# Fitting a nanobody to a YokE-like PH domain

How do you cover a surface that mixes greasy patches with exposed charges? The site on this YokE-like PH domain-containing protein from Kocuria posed that problem across a helix, a loop and neighbouring strands. Burying hydrophobic side chains generally pays, but charged groups stripped of water need new partners.

Target sequence: MREDLTAACRPLGVIQRVVLREQLRRAEVLLDPAETVQVLAPGWWRGRRTLVVVTTSRLLLVRRELGCSTRDQVTYPLRGIGTLRVQACPPEGVRFRVSVGLDLEEFSVTRHVGLVEHALRGARS

Starting nanobody: QVQLQESGGGLVQAGGSLRLSCAVSGINARTVSLYWYRQAPGKQRELVAIISLVGDIFYADSAKGRFTISRDNTKNTVYLQMDNLKPEDTAVYYCNAREDSDEYWGQGTQVTVSS

All structures and binding effects here were computed, not measured. A script made substitutions in the best design so far, called the baseline. Numbering runs sequentially along each chain, without an antibody scheme, and CDR1 to CDR3 are the nanobody's binding loops.

## S33N and S101N

The binder's Ser33, in CDR1, hydrogen-bonded to target Glu117, while Ser101, in CDR3, grazed target Thr83, Leu84 and Arg121. Introduced into the binder, S33N and S101N gave improved predicted affinity and became the baseline.

Asn33 kept the hydrogen bond and also rested against Glu117, and Asn101 settled onto Thr83. The longer amides probably reached the surface better, though neither was tested alone.

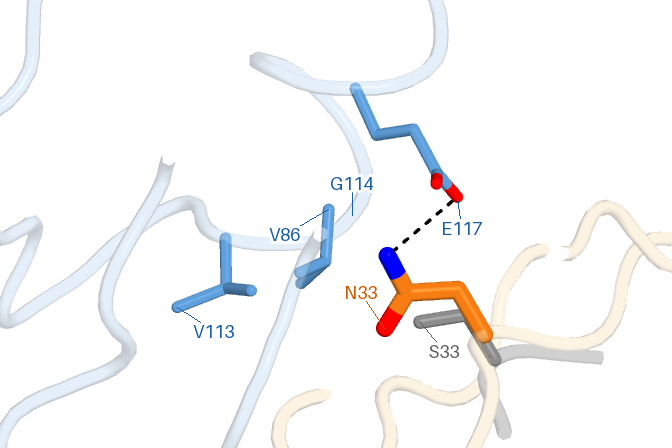
S33N beside target Val113, Gly114 and Glu117, with the old side chain gray, the new one orange and target residues blue. Each close-up shows one of several predicted models, with close polar atoms joined by dashes; a bond that most other predictions lack is treated as absent in the text.

## L53F and N101D

Leu53, in CDR2, lay against the target's strand residues Val86, Gln87, Ala88 and Val94, and Asn101 touched target Thr83. When introduced together, L53F and N101D impaired predicted binding and were dropped.

Asp101 gained a hydrogen bond to the backbone of target Leu84, but Phe53 lost Gln87. The rigid ring may have fitted less well, or the new charge may have been costly to bury.

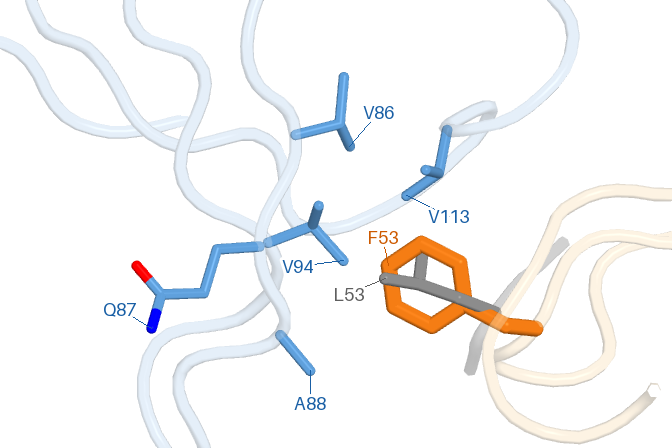
L53F among target Val86, Gln87, Ala88 and Val94.

## Y35W and D56S

Tyr35, in CDR1, hydrogen-bonded to target Glu117 and leaned on His118. Asp56, in CDR2, bonded to the backbone of target Val113. The prediction for Y35W with D56S: strongly affinity-reducing.

No reliable bound structure emerged. Losing the tyrosine hydroxyl and the carboxylate could have removed two polar anchors.

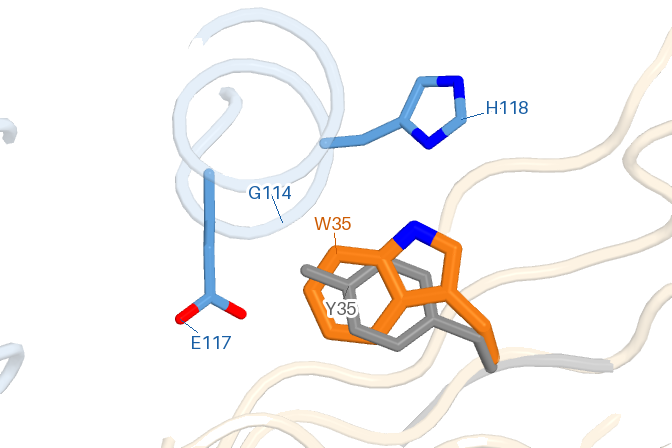
Y35W laid onto the earlier pose, near target Gly114, Glu117 and His118.

## N33H and N101F

The binder's Asn33 and Asn101 met target Glu117 and Thr83, respectively. Replacing them through N33H and N101F gave severely compromised predicted affinity.

The nanobody could not be placed with confidence, so crowding by the rings was only a guess.

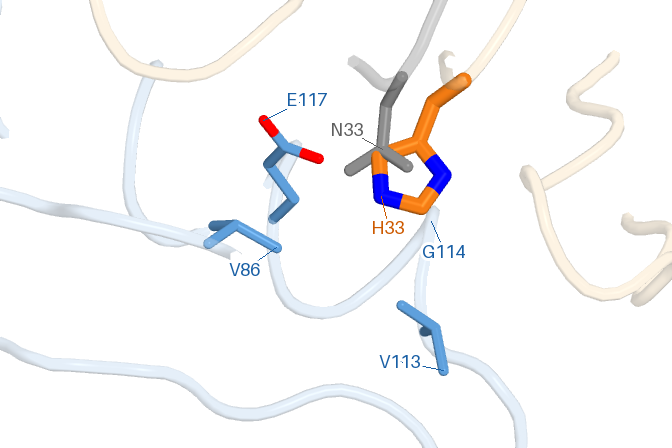
N33H near target Val113, Gly114 and Glu117.

## N33H and Y35N

Asn33 and Tyr35 both donated hydrogen bonds to target Glu117. In this binder, N33H and Y35N greatly impaired modelled binding.

The resulting geometry was uncertain, but changing both partners may have left the glutamate poorly satisfied.

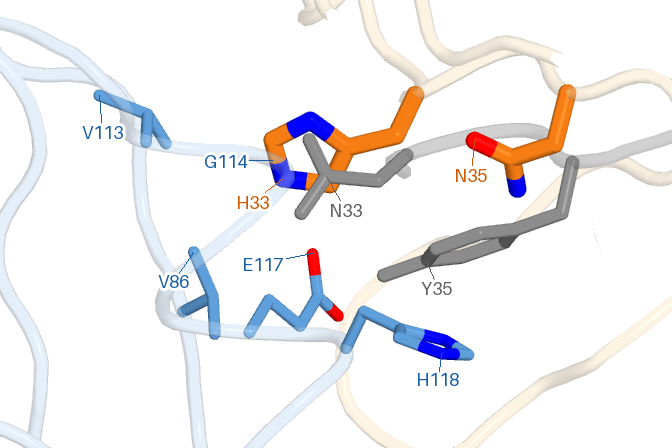
N33H and Y35N with target Gly114, Glu117 and His118.

## I50S and S52L

In CDR2, Ile50 covered target Gly114 and Leu115, and Ser52 sat against target Val113. The computed verdict on I50S with S52L: strongly affinity-reducing.

No dependable complex formed in the prediction. The pair plausibly removed useful hydrophobic cover while adding bulk where the helix came close.

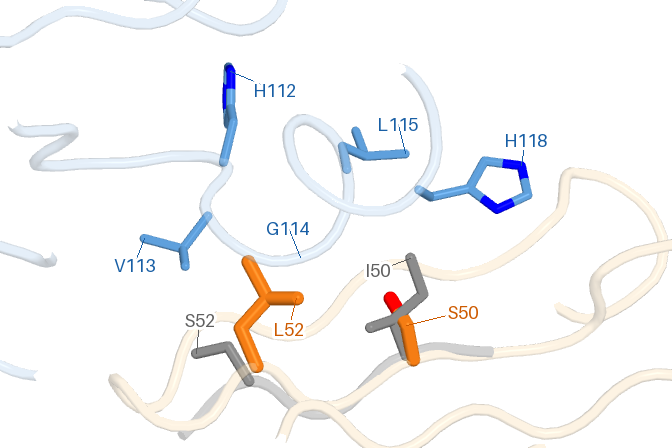
S52L and I50S laid onto the earlier pose, near target Val113, Gly114 and Leu115.

## L53S and F58M

Leu53 occupied the target's strand patch, and Phe58, also in CDR2, touched target Leu115. With L53S and F58M, predicted affinity fell sharply.

The new contacts were unresolved, although a small polar serine would be expected to cover valines poorly.

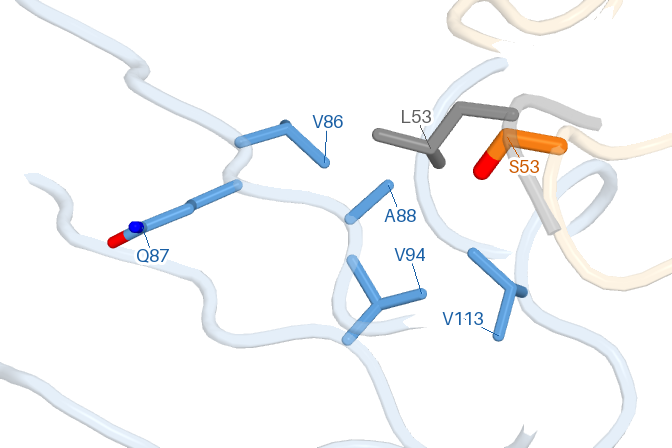
L53S facing target Val86, Gln87, Ala88 and Val94.

## Y35D and N101L

Tyr35 engaged target Glu117 and His118, while Asn101 lay on target Thr83. Together, Y35D and N101L severely impaired predicted binding.

There was no trustworthy structure to inspect, but an aspartate near Glu117 could have replaced a hydrogen bond with repulsion.

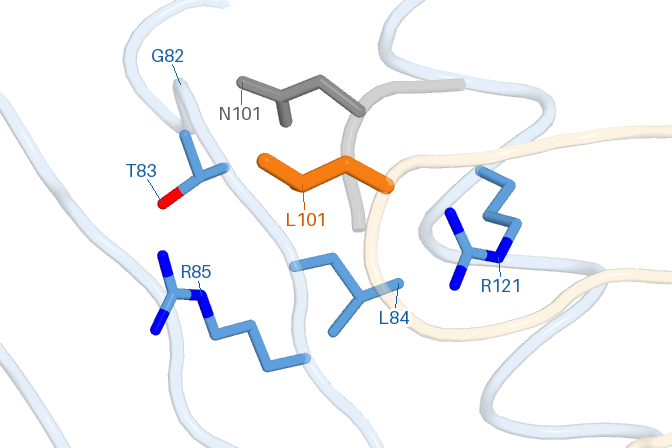
N101L near target Thr83, Leu84 and Arg85.

## Y35N and D100E

Tyr35 held the target helix, and Asp100, in CDR3, formed a salt bridge with target Arg85. The prediction for Y35N with D100E: strongly affinity-reducing.

The binding orientation was unclear. Because glutamate preserved the charge, the lost tyrosine was the likelier culprit, though this design could not separate the two.

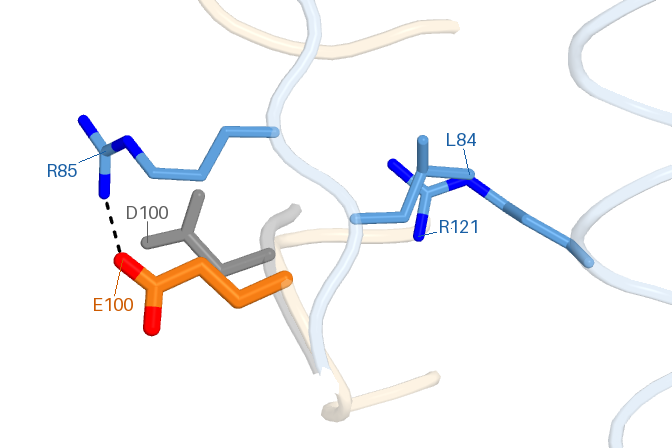
D100E beside target Leu84, Arg85 and Arg121.

## S52F and D56N

Ser52 touched target Val113, and Asp56 bonded to that residue's backbone. Introducing S52F and D56N gave badly compromised computed affinity.

No convincing arrangement was found. Phenylalanine may have been too large, and a neutral amide usually accepts hydrogen bonds more weakly than a carboxylate.

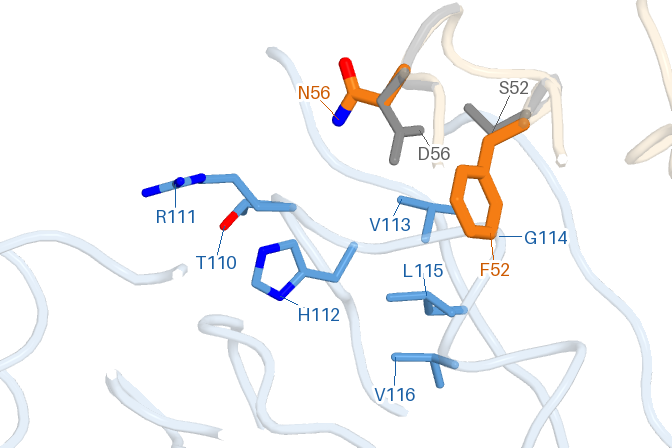
S52F and D56N laid onto the earlier pose, near target His112, Val113 and Gly114.

## I50V and S52E

Ile50 and Ser52 lined the start of the target helix, from Val113 to Leu115. Placed in the baseline, I50V and S52E greatly impaired predicted binding.

The interface could not be modelled reliably. Valine removed just one carbon, so suspicion fell more on the long, charged glutamate.

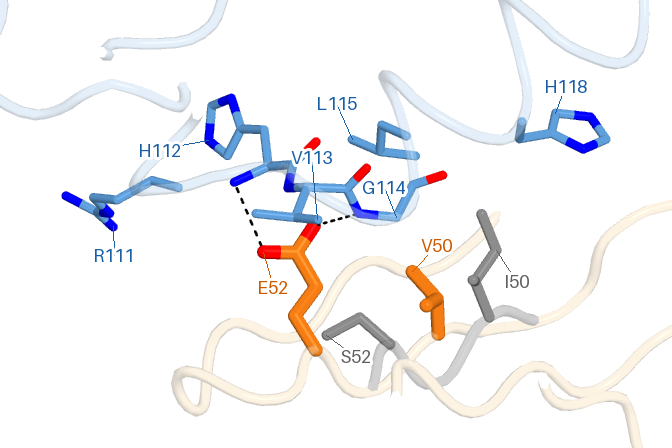
S52E and I50V by target Val113, Gly114 and Leu115.

## T31M and S52W

Thr31, in CDR1, only brushed target Val86, while Ser52 contacted target Val113. The computed verdict on T31M with S52W: strongly affinity-reducing.

This design also lacked a credible bound structure, consistent with limited room at binder position 52.

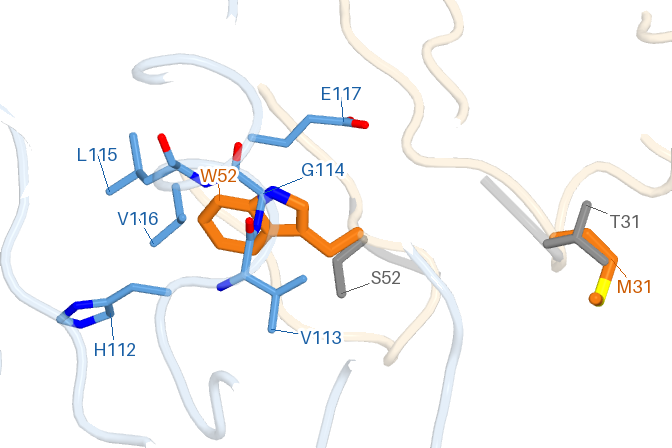
S52W and T31M laid onto the earlier pose, near target Val113, Gly114 and Glu117.

## D56E and E103D

Asp56 bonded to the backbone of target Val113, whereas Glu103, in CDR3, had no consistent partner. Introduced into the binder, D56E and E103D gave greatly improved predicted affinity, and both joined the baseline.

Glu56 lay against target Arg111 and His112 and hydrogen-bonded to the backbones of His112 and Val113. Asp103 just reached target Arg121. Glutamate's extra length probably suited the target loop, but either substitution could have contributed.

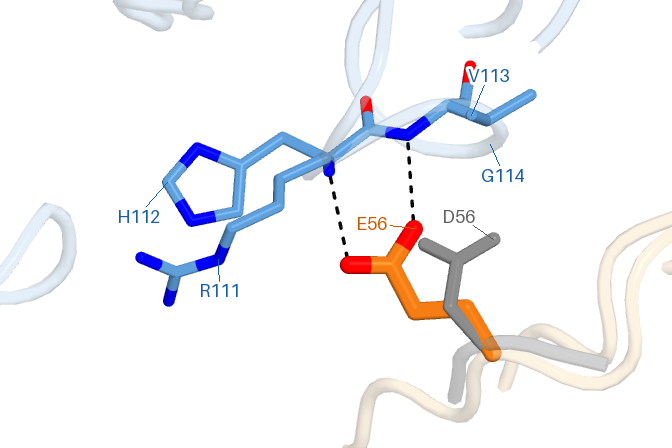
D56E alongside target Arg111, His112 and Val113.

## T31V and N101V

Thr31 skimmed target Val86, and Asn101 now hydrogen-bonded to target Arg124 besides touching Thr83. When introduced, T31V and N101V had essentially no effect on predicted binding and were not kept.

Val31 made no lasting contact, and Val101 retained only Thr83. Elsewhere, binder Asp100 gained backbone hydrogen bonds with target Leu84 and Arg121, while binder Asn96 lost its bond to Arg121. Gains and losses may have cancelled.

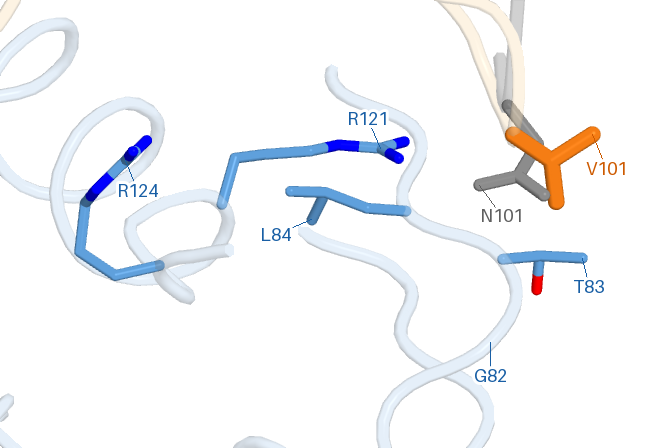
N101V near target Thr83, Arg121 and Arg124.

## Y35W and S52Y

Tyr35 now bonded to the backbone of target Gly114 as well as engaging Glu117 and His118. Ser52 still touched target Val113. The prediction for Y35W with S52Y: strongly affinity-reducing.

No clear placement emerged, perhaps because the larger side chains held the nanobody off the helix.

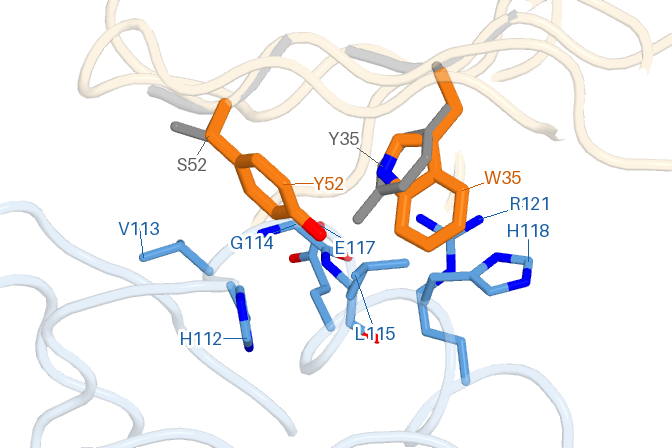
S52Y and Y35W laid onto the earlier pose, near target Val113, Glu117 and His118.

## Y35P and E56L

Tyr35 gripped the target helix, and Glu56 bonded to the backbones of target His112 and Val113. With Y35P and E56L, modelled affinity was severely compromised.

The structure was uncertain, but neither replacement side chain could hydrogen-bond, and proline may also have distorted the nanobody.

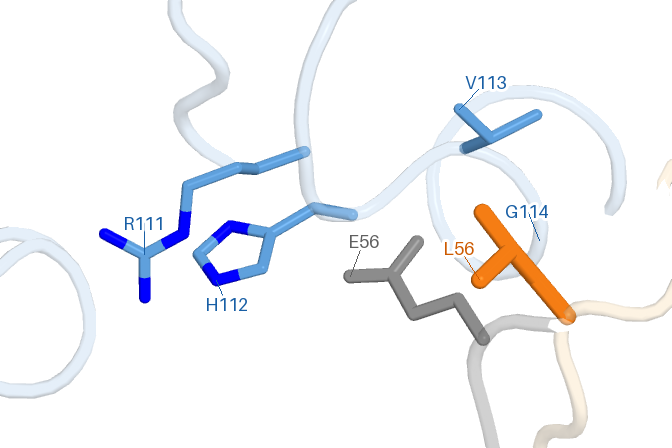
E56L beside target Arg111, His112 and Val113.

## I57L and R98F

Ile57, in CDR2, had no stable target contact. Arg98, in CDR3, pressed against target Leu84, Glu117 and Arg121, with its positive charge near both Arg121 and Arg124. In this binder, I57L and R98F improved predicted binding and were carried forward.

Phe98 kept the same packing partners, binder Tyr35 gained contact with Arg121, and Leu57 stayed uninvolved. Removing repulsion while keeping bulk was the likely benefit, although R98F was not tested alone.

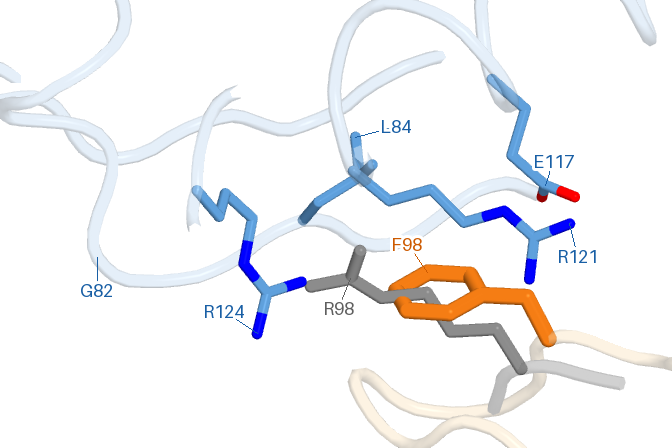
R98F among target Leu84, Glu117, Arg121 and Arg124.

## Y35R and F98M

Tyr35 contacted target Gly114, Glu117, His118 and Arg121, while Phe98 covered target Leu84, Glu117 and Arg121. The computed verdict on Y35R with F98M: strongly affinity-reducing.

Arg35 made only a salt bridge with Glu117, and Met98 touched only Arg121. That target arginine also lost its polar links to binder Tyr37, Asn96 and Asp103. The new charge pair apparently could not replace the network around the two rings.

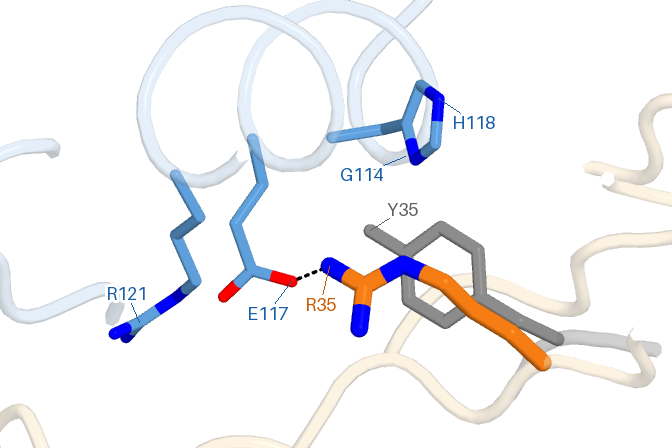
Y35R facing target Gly114, Glu117, His118 and Arg121.

## E99W and D102T

Neither Glu99 nor Asp102, both in CDR3, contacted the target consistently. Introducing E99W and D102T left predicted affinity about the same, and the baseline stood.

The replacements found no regular partners either, which probably explained the tolerance.

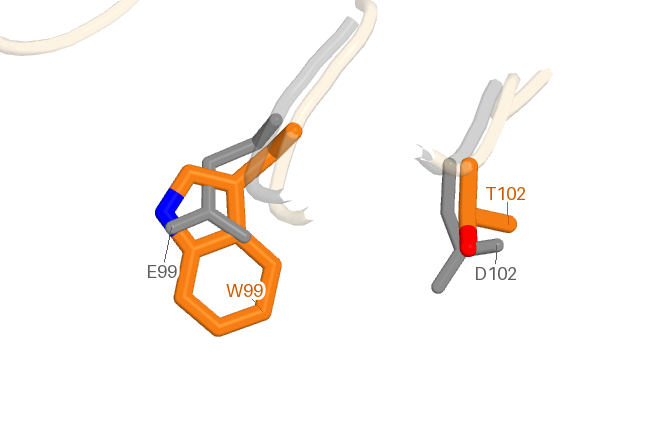
E99W and D102T, with no target residue close enough to draw.

## The resulting nanobody

The best design combined S33N, D56E, I57L, R98F, S101N and E103D. It had a confidently modelled interface and was predicted to bind far better than the starting nanobody.

Final sequence: QVQLQESGGGLVQAGGSLRLSCAVSGINARTVNLYWYRQAPGKQRELVAIISLVGELFYADSAKGRFTISRDNTKNTVYLQMDNLKPEDTAVYYCNAFEDNDDYWGQGTQVTVSS

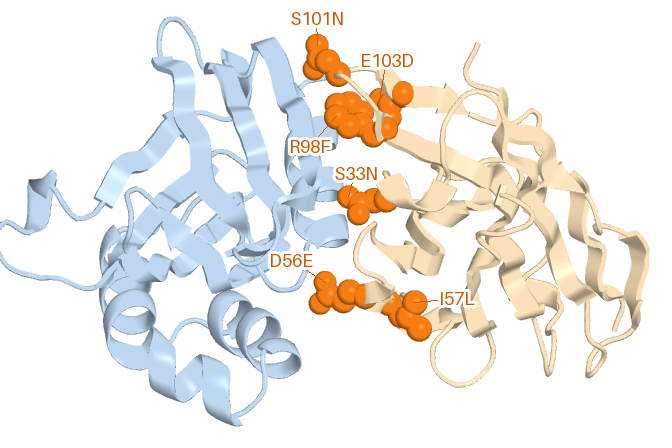
The final complex, with the target pale blue, the binder pale orange and side chains changed from the start as orange spheres.

## What this target wants

Along the target helix, the predictions favored hydrogen-bonding partners for Glu117, supplied by binder Asn33 and Tyr35. Target Arg121 sat against an uncharged ring, Phe98, with polar links from binder Tyr37, Asn96 and Asp103. The binder's hydrophobic Ile50 and Phe58 covered target Leu115, and its Leu47 covered His118.

Around the helix, they favored an aliphatic Leu53 on the strands, a long acidic Glu56 reaching the target backbone, and an acidic Asp100 opposite target Arg85. Binder positions 31, 99, 101 and 102 appeared to allow some change.

The predictions argued against replacing Tyr35, enlarging Ser52, removing the acid at position 56, swapping hydrophobic contacts for serine, or leaving a positive charge at position 98. Because substitutions always came in pairs, each of these lessons remained an inference, best supported at positions 35 and 52.